Q: The target is a bacterial glyoxalase/bleomycin resistance protein/dioxygenase, and the site is a stretch of strands and loops where aromatic and aliphatic side chains lie among polar and charged ones. How can a nanobody cover the greasy parts without depriving the polar groups of partners?

The target sequence is: MELGAFSVSLSVSNIEKSKVFYQKLGFEIVGGDQSQNWLILRNGDHSIGLFQGMFEGNIMTFNPGWSSKCQPLESYTDVRELLKEFEAQGVNIIQESISGESGPSSFSIKDPDGNSILIDQHV

The starting nanobody is: QLQLVESGGGLVQAGGSMRLSCAASGSGGFYFSGWHRQAPGKQRELVAAILSFIPFYDDSVKGRFTISRDNTKNTVYLQMNSLKVEDTAVYYCARDVFGEDGGKDYWGQGTQVTVSS

Predicted starting complex, target first:
Amino acid sequence: MELGAFSVSLSVSNIEKSKVFYQKLGFEIVGGDQSQNWLILRNGDHSIGLFQGMFEGNIMTFNPGWSSKCQPLESYTDVRELLKEFEAQGVNIIQESISGESGPSSFSIKDPDGNSILIDQHV
Amino acid sequence: QLQLVESGGGLVQAGGSMRLSCAASGSGGFYFSGWHRQAPGKQRELVAAILSFIPFYDDSVKGRFTISRDNTKNTVYLQMNSLKVEDTAVYYCARDVFGEDGGKDYWGQGTQVTVSS
Repeated sequence: MELGAFSVSLSVSNIEKSKVFYQKLGFEIVGGDQSQNWLILRNGDHSIGLFQGMFEGNIMTFNPGWSSKCQPLESYTDVRELLKEFEAQGVNIIQESISGESGPSSFSIKDPDGNSILIDQHV
Repeated sequence: QLQLVESGGGLVQAGGSMRLSCAASGSGGFYFSGWHRQAPGKQRELVAAILSFIPFYDDSVKGRFTISRDNTKNTVYLQMNSLKVEDTAVYYCARDVFGEDGGKDYWGQGTQVTVSS
């Protein structure tokens, strides 16, 4: 079972300041729109999202169907299958947005310490 | 070629409701979707956005507007309730396809919303 690409979605108070900080660590902008208060940064295979004012706390994000470079995979575990498996394992699903039998969908969970995890399929 | 088409605008009395739609042609998912508005003589401002299923609202519309998306129709909606005259503007849909360097966002042509007193 594979969860897909991993990134951390950071809640930031000043996206310009955070952007400059992570650029000093060798991250480069690979997505997002700063005028819409979000950016995606990457250093090698390591991705970080910056989101100003959209949520509280940080979110561990997995993207089923994407490689670490956000390239489509030919074979992957669909988000609906992951949801079913996690429910069978007794994982508490906090919220879900499942549309249709295939395609983009998402759900969220929390670990035992309340850390947020988002399973966000874009394929 | 990807295109965004906004619809649902028009004239409405203050206190009324209206729903805007932003349909995308083509395949694939959008990472970020948002609604902006521009009143005459003012700069364009972000009104609402949705990342996955996590919504964001400008303080001026919280509690009155709801953003949502339907992935099976590749459409993002903005439900506007308790409309005020100051909500009068051209509303633009912006959606971002997760891209390589620099990212790529798409904009609709805009739909006029006019709120009369």

A: That depends on the shape and chemistry of individual side chains, so each variant is compared with the baseline, the best design up to that point. All structures and outcomes here come from a structural model, and however plausible, they are predictions that no measurement has verified. Numbering runs sequentially along each chain, without an antibody scheme, and mutations are always in the binder.

Q: What does I54V do in CDR2?

A: Predicted binding is reduced. Valine is one carbon smaller than isoleucine, but neither this variant nor the starting design can be placed reliably on the target, so no contact explains the difference.

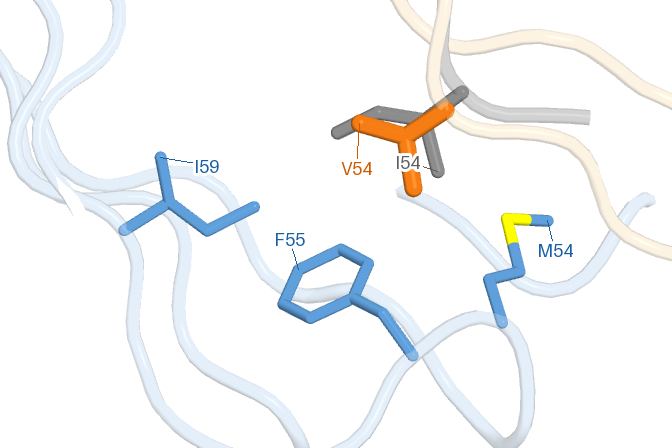
I54V is shown near target M54, F55 and I59, with the old side chain gray, the new one orange and target residues blue. Throughout, dashed lines are the polar contacts of just the one model drawn; a bond that most other predictions lack is treated as absent in the text.

Q: And F53M, next door?

A: Predicted affinity increases, and this becomes the baseline. The nanobody now takes up a well-defined position, with M53 lying against target strand residues Q95, E96, S97, S106, F107 and L118. An aliphatic chain may fit this surface more easily than a rigid ring.

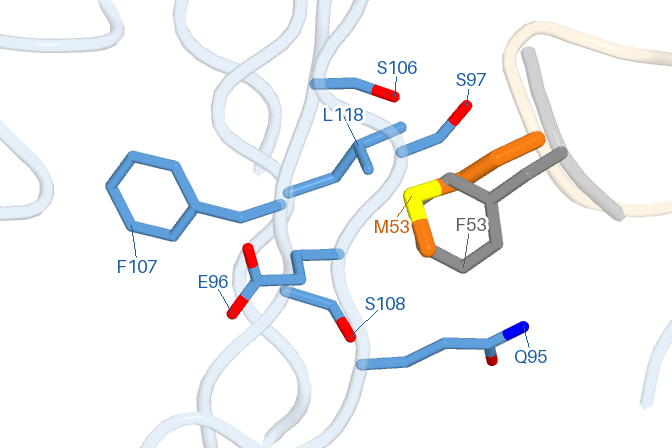
F53M is shown with target Q95, E96, S97, S106, F107 and L118.

Q: What happens with F32W in CDR1?

A: It is predicted to destabilize the complex. F32 rests against target Q36, W38 and M54, whereas the tryptophan variant has no dependable placement. The larger ring may not fit among those neighbours.

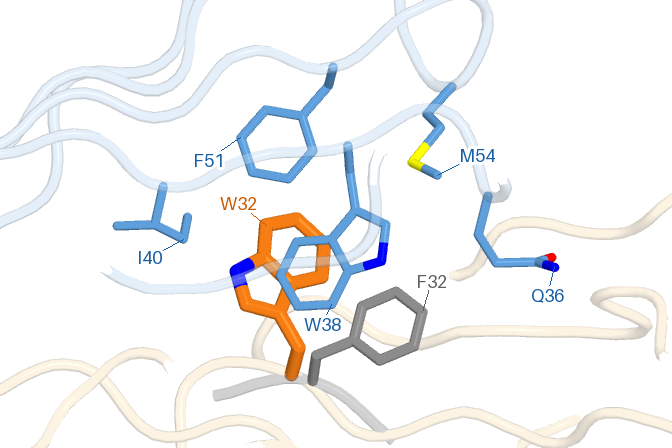
F32W appears beside target Q36, W38, I40, F51 and M54.

Q: How does F56L fare in CDR2?

A: Predicted affinity decreases. F56 contacts target M54, and with leucine the binding geometry becomes uncertain. Aromatic rings often pair well with methionine sulfur, which may be what leucine cannot reproduce.

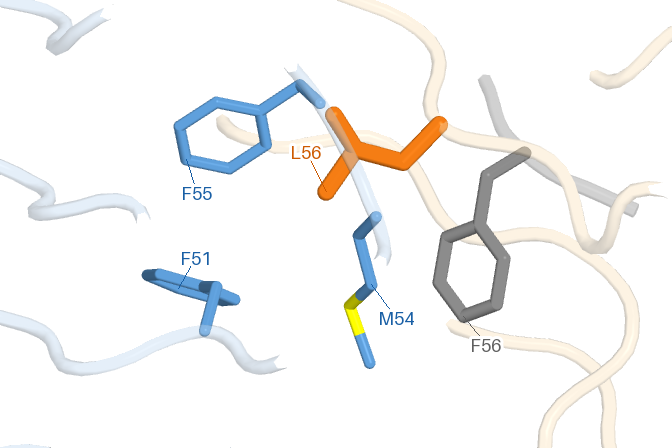
F56L is drawn with target F51, M54 and F55.

Q: What about L51Q, in the same loop?

A: Predicted binding is sharply reduced. Binder L51 sits against target F51, and the glutamine variant cannot be positioned with confidence. A polar amide is probably a poor partner for that nonpolar ring.

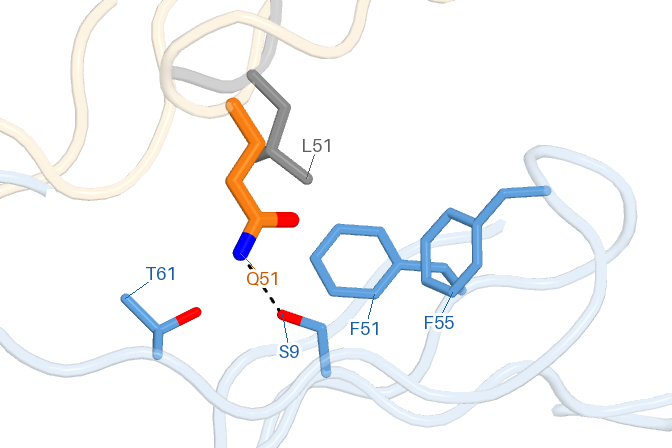
L51Q is shown near target S9, F51, F55 and T61.

Q: In CDR3, what does G103L do?

A: Predicted binding is essentially unchanged, and the baseline keeps glycine. G103 only grazes target V30 and G31, while leucine presses against both and reaches target I40. Elsewhere, binder H36 loses its contact with target Q36, and binder D105 is no longer near the like charge of target D33. These gains and losses may cancel.

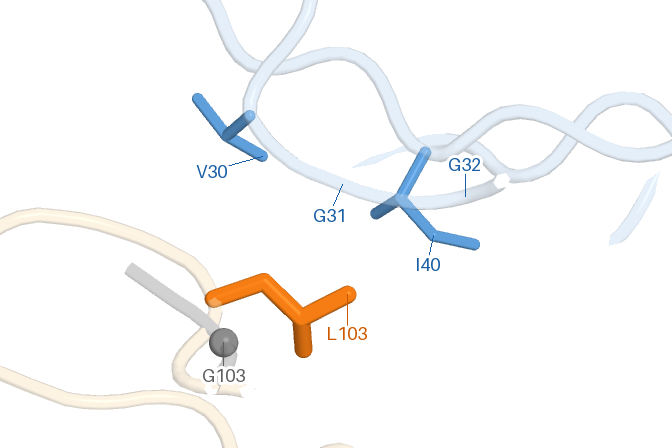
G103L appears with target V30, G31, G32 and I40.

Q: Back in CDR1, what is the effect of F32S?

A: Predicted affinity falls. The model no longer settles on an arrangement, and serine offers little to replace the ring's contacts with target Q36, W38 and M54. Together with the tryptophan result, this suggests a space suited to phenylalanine's size and shape.

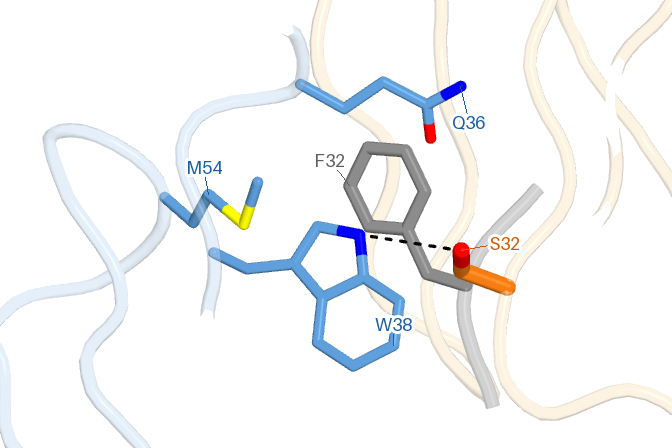
F32S is drawn beside target Q36, W38 and M54.

Q: What comes of F98L in CDR3?

A: It is predicted to stabilize the complex, and it joins F53M in the baseline. F98 touches target V30, I40, W66 and C70, while leucine keeps only W66 in this model. Binder M53 also loses target L118. The contacts alone do not explain the gain, though the smaller side chain may be easier to accommodate.

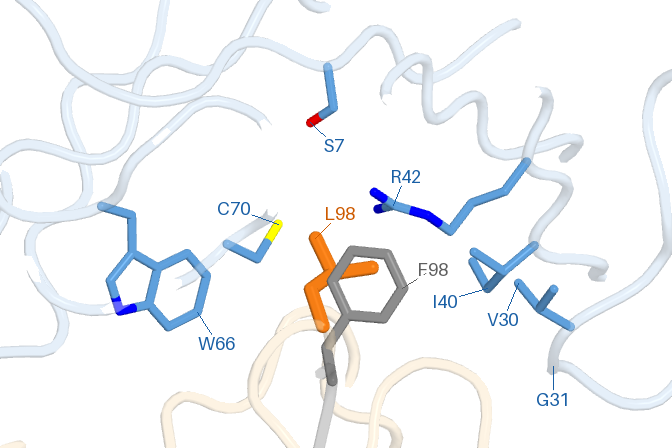
F98L is shown among target V30, I40, W66 and C70.

Q: And Y31R in CDR1?

A: Predicted binding is reduced. Y31 hydrogen-bonds to target S9 and lies against target I40 and F51, but arginine retains only I40. New contacts, from binder S52 to target L118 and from binder W107 to target Q36, apparently do not compensate. This largely nonpolar patch probably suits a ring better than a charge.

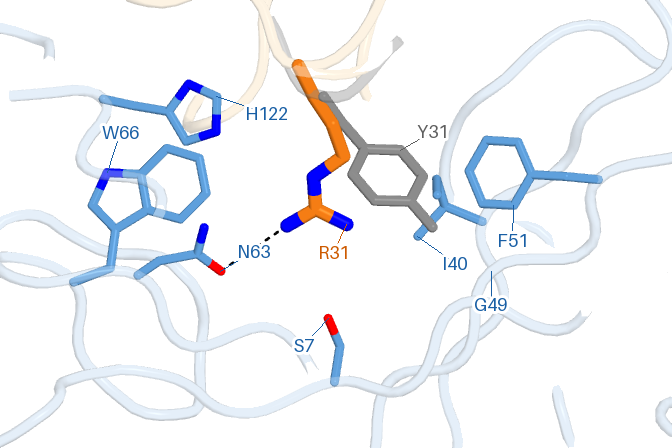
Y31R appears with target I40, F51, W66 and H122.

Q: What happens when M53L in CDR2 is combined with D105K in CDR3?

A: Predicted affinity increases greatly, and both mutations enter the baseline. D105 hydrogen-bonds to the backbone of target G32 but sits near another negative charge, target D33. Lysine instead lies against D33, forms a salt bridge with it and hydrogen-bonds to target Q36.

L53 covers much the same surface as methionine, adding target S97 and L118 while giving up S108, and binder S52 also gains target L118. Turning repulsion into attraction is an appealing explanation, but neither mutation appears alone, so the credit cannot be divided.

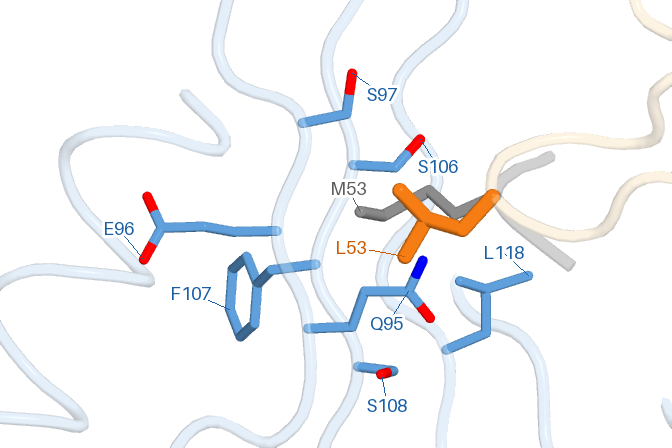
M53L is drawn with target Q95, E96, S97, S106, F107, S108 and L118.

Q: How does G103H compare with that baseline?

A: It is predicted to destabilize the complex. G103 now makes a backbone-to-backbone hydrogen bond with target V30. Histidine trades this for a bond to the backbone of target G32 and contacts with target G31, G32 and W38.

Although binder I54 gains target I59, CDR3 loses the contact of L98 with target I40, the backbone bond from E100 to target K69, and the close fit of K105 against target D33. Making room for histidine seems to disturb the rest of the loop.

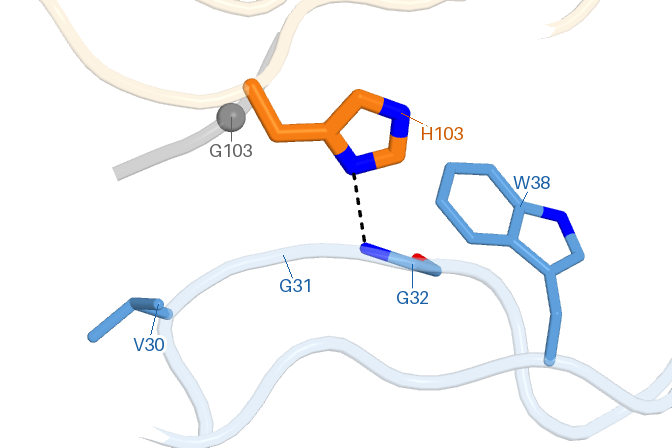
G103H is shown beside target V30, G31, G32 and W38.

Q: What does I54T do in CDR2?

A: Predicted affinity drops steeply. I54 leans on target F55, whereas threonine merely brushes target M54. Binder Y31 also loses target H122, and binder L98 loses target W66. Since valine also reduces predicted binding, this position appears to need isoleucine's nonpolar bulk.

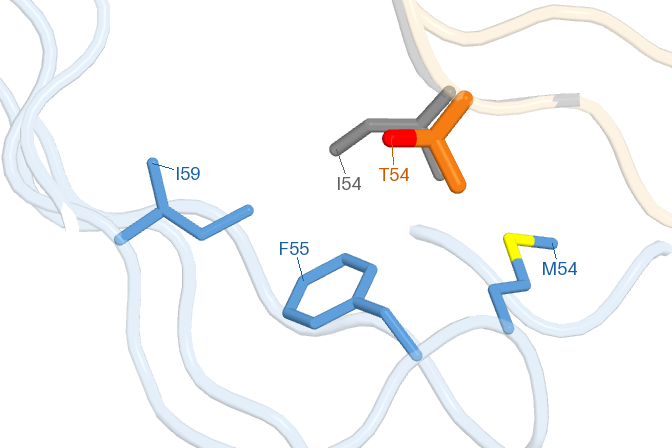
I54T appears near target M54, F55 and I59.

Q: What about F32I in CDR1?

A: Predicted binding is greatly reduced. F32 spans target W38 and M54, but isoleucine reaches only W38. Also lost are the contacts of binder Y31 with target H122 and binder L98 with target W66, along with the backbone bond from binder E100 to target K69. Being hydrophobic is apparently not enough here, and the flat phenyl ring probably matters.

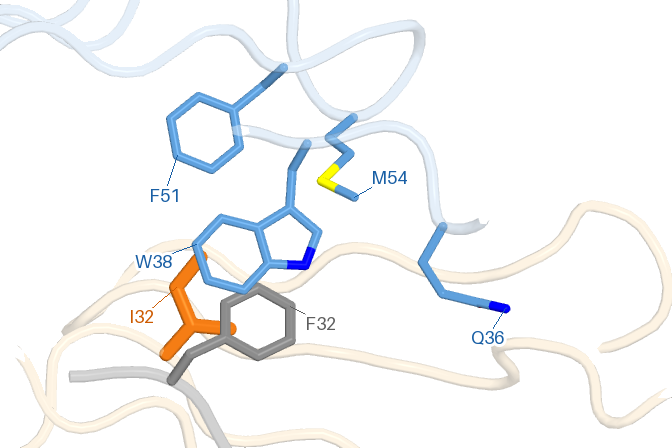
F32I is drawn with target Q36, W38, F51 and M54.

Q: And G99D in CDR3?

A: It is predicted to destabilize the complex severely. Glycine and aspartate both only skim target R42, K69 and C70, so the local contacts do not explain this. Further away, binder Y31, H36 and L98 lose target F51, Q36 and W66, respectively. Glycine may permit a loop shape that aspartate disfavors.

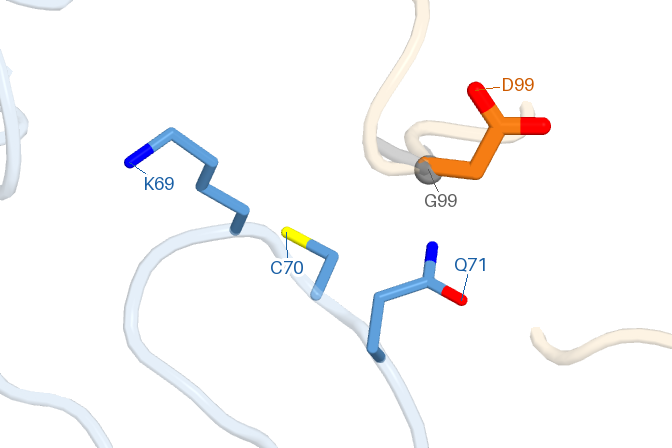
G99D is shown near target K69, C70 and Q71.

Q: What is the effect of L51I in CDR2?

A: Predicted affinity decreases sharply. Leucine touches target F51 and F55, while its isomer keeps only F51. Binder I54 gains target I59, but binder F32 loses target M54, binder L98 loses target C70, and the salt bridge from binder K105 to target D33 disappears. Branching next to the backbone may alter how the nanobody sits.

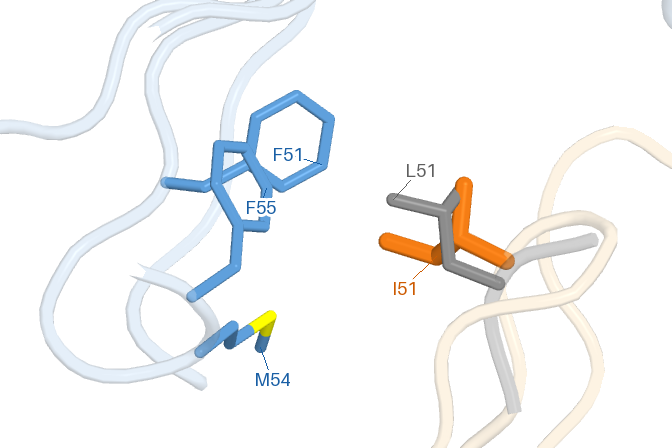
L51I appears beside target F51, M54 and F55.

Q: How do L51F and K105F fare together?

A: Predicted binding is strongly reduced. In the baseline, L51 meets target F51 and F55, and K105 bonds with target D33 and Q36. The variant has no trustworthy structure to compare with these. Phenylalanine cannot make lysine's polar interactions, but this pair alone does not show which mutation is responsible.

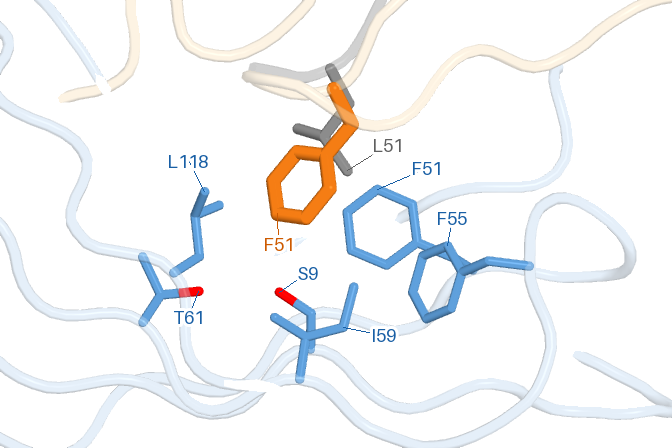
L51F is drawn among target S9, F51, F55, I59, T61 and L118.

Q: What about G102R with K105Y, both in CDR3?

A: Predicted affinity falls by a wide margin. G102 makes only glancing contact with target V30, while arginine brings its positive charge near target R42. Tyrosine at 105 rests on target W38, giving up lysine's bonds to target D33 and Q36.

The whole nanobody also moves. Its Y31 gains a hydrogen bond to target S9 but leaves target W38 and H122. Binder F32 and F56 pick up target F51 and F55, respectively, while binder I54 loses target F55. Charge repulsion and the missing salt bridge could both contribute.

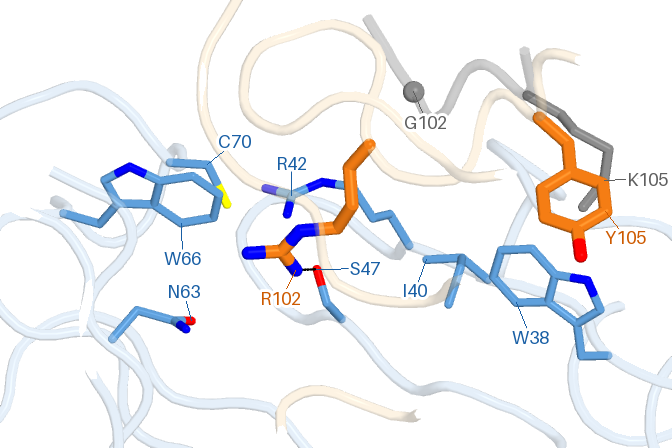
G102R and K105Y are shown with target W38, I40, R42, W66 and C70, with the old binder laid onto the new pose.

Q: What does L51F do by itself?

A: Predicted binding is improved, and the mutation is carried forward. The new ring keeps leucine's contacts with target F51 and F55 and extends to target S9 and L118, although binder Y31 loses target F51. It probably fills this aromatic patch more completely. The loss with L51F and K105F together therefore points to K105F, or to an incompatibility between the two.

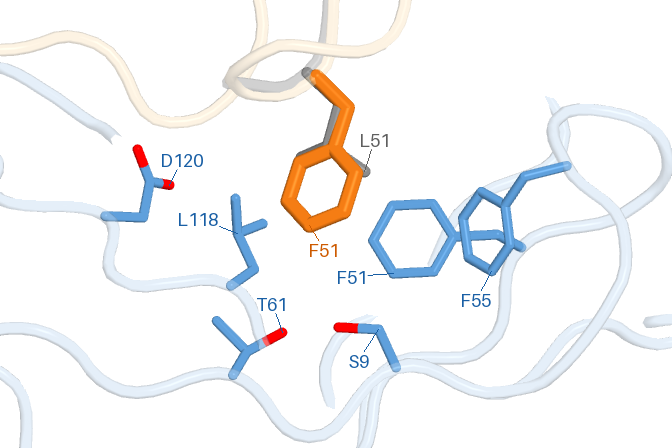
L51F appears with target S9, F51, F55, T61, L118 and D120.

Q: Which design is best overall?

A: The one carrying L51F, F53L, F98L and D105K relative to the start. Its predicted binding is greatly improved, and its interface is modelled with confidence.

Its sequence is: QLQLVESGGGLVQAGGSMRLSCAASGSGGFYFSGWHRQAPGKQRELVAAIFSLIPFYDDSVKGRFTISRDNTKNTVYLQMNSLKVEDTAVYYCARDVLGEDGGKKYWGQGTQVTVSS

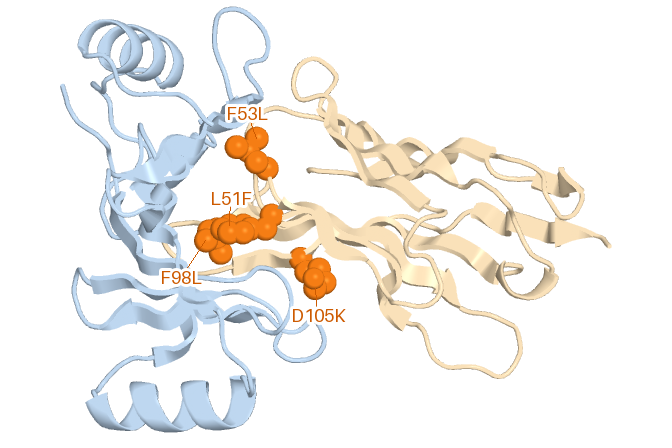
The whole final complex is shown with the target pale blue, the binder pale orange and the side chains that differ from the start as orange spheres.

Q: So what does this target want from a binder?

A: The predictions favor a closely fitted nonpolar surface supported by polar partners. In CDR2, that means phenylalanine at 51 and isoleucine at 54 against the patch formed by target F51 and F55, phenylalanine at 56 on target M54, and an aliphatic residue such as leucine at 53 on the strands around target S106 and F107. In CDR1, they favor tyrosine at 31 among target W38, I40, W66 and H122, and phenylalanine at 32 across target W38 and M54.

In CDR3, they favor leucine at 98 near target W66 and glycine at 99, while glycine suffices at 103. The best design also has lysine at 105 facing target D33 and Q36. Hydrogen bonds from binder G29, H36, S52, N71 and E100 add to the modelled interface, though no variant changes those residues.

The predictions argue against polar replacements at 32, 51 and 54, isoleucine at 32 or 51, tryptophan at 32, a charge at 31 or 99, and histidine at 103. Like charges near target D33 or R42 are probably also best avoided, though that evidence comes from paired mutations. Throughout, extra contacts at one side chain seem to matter less than how well the whole interface fits.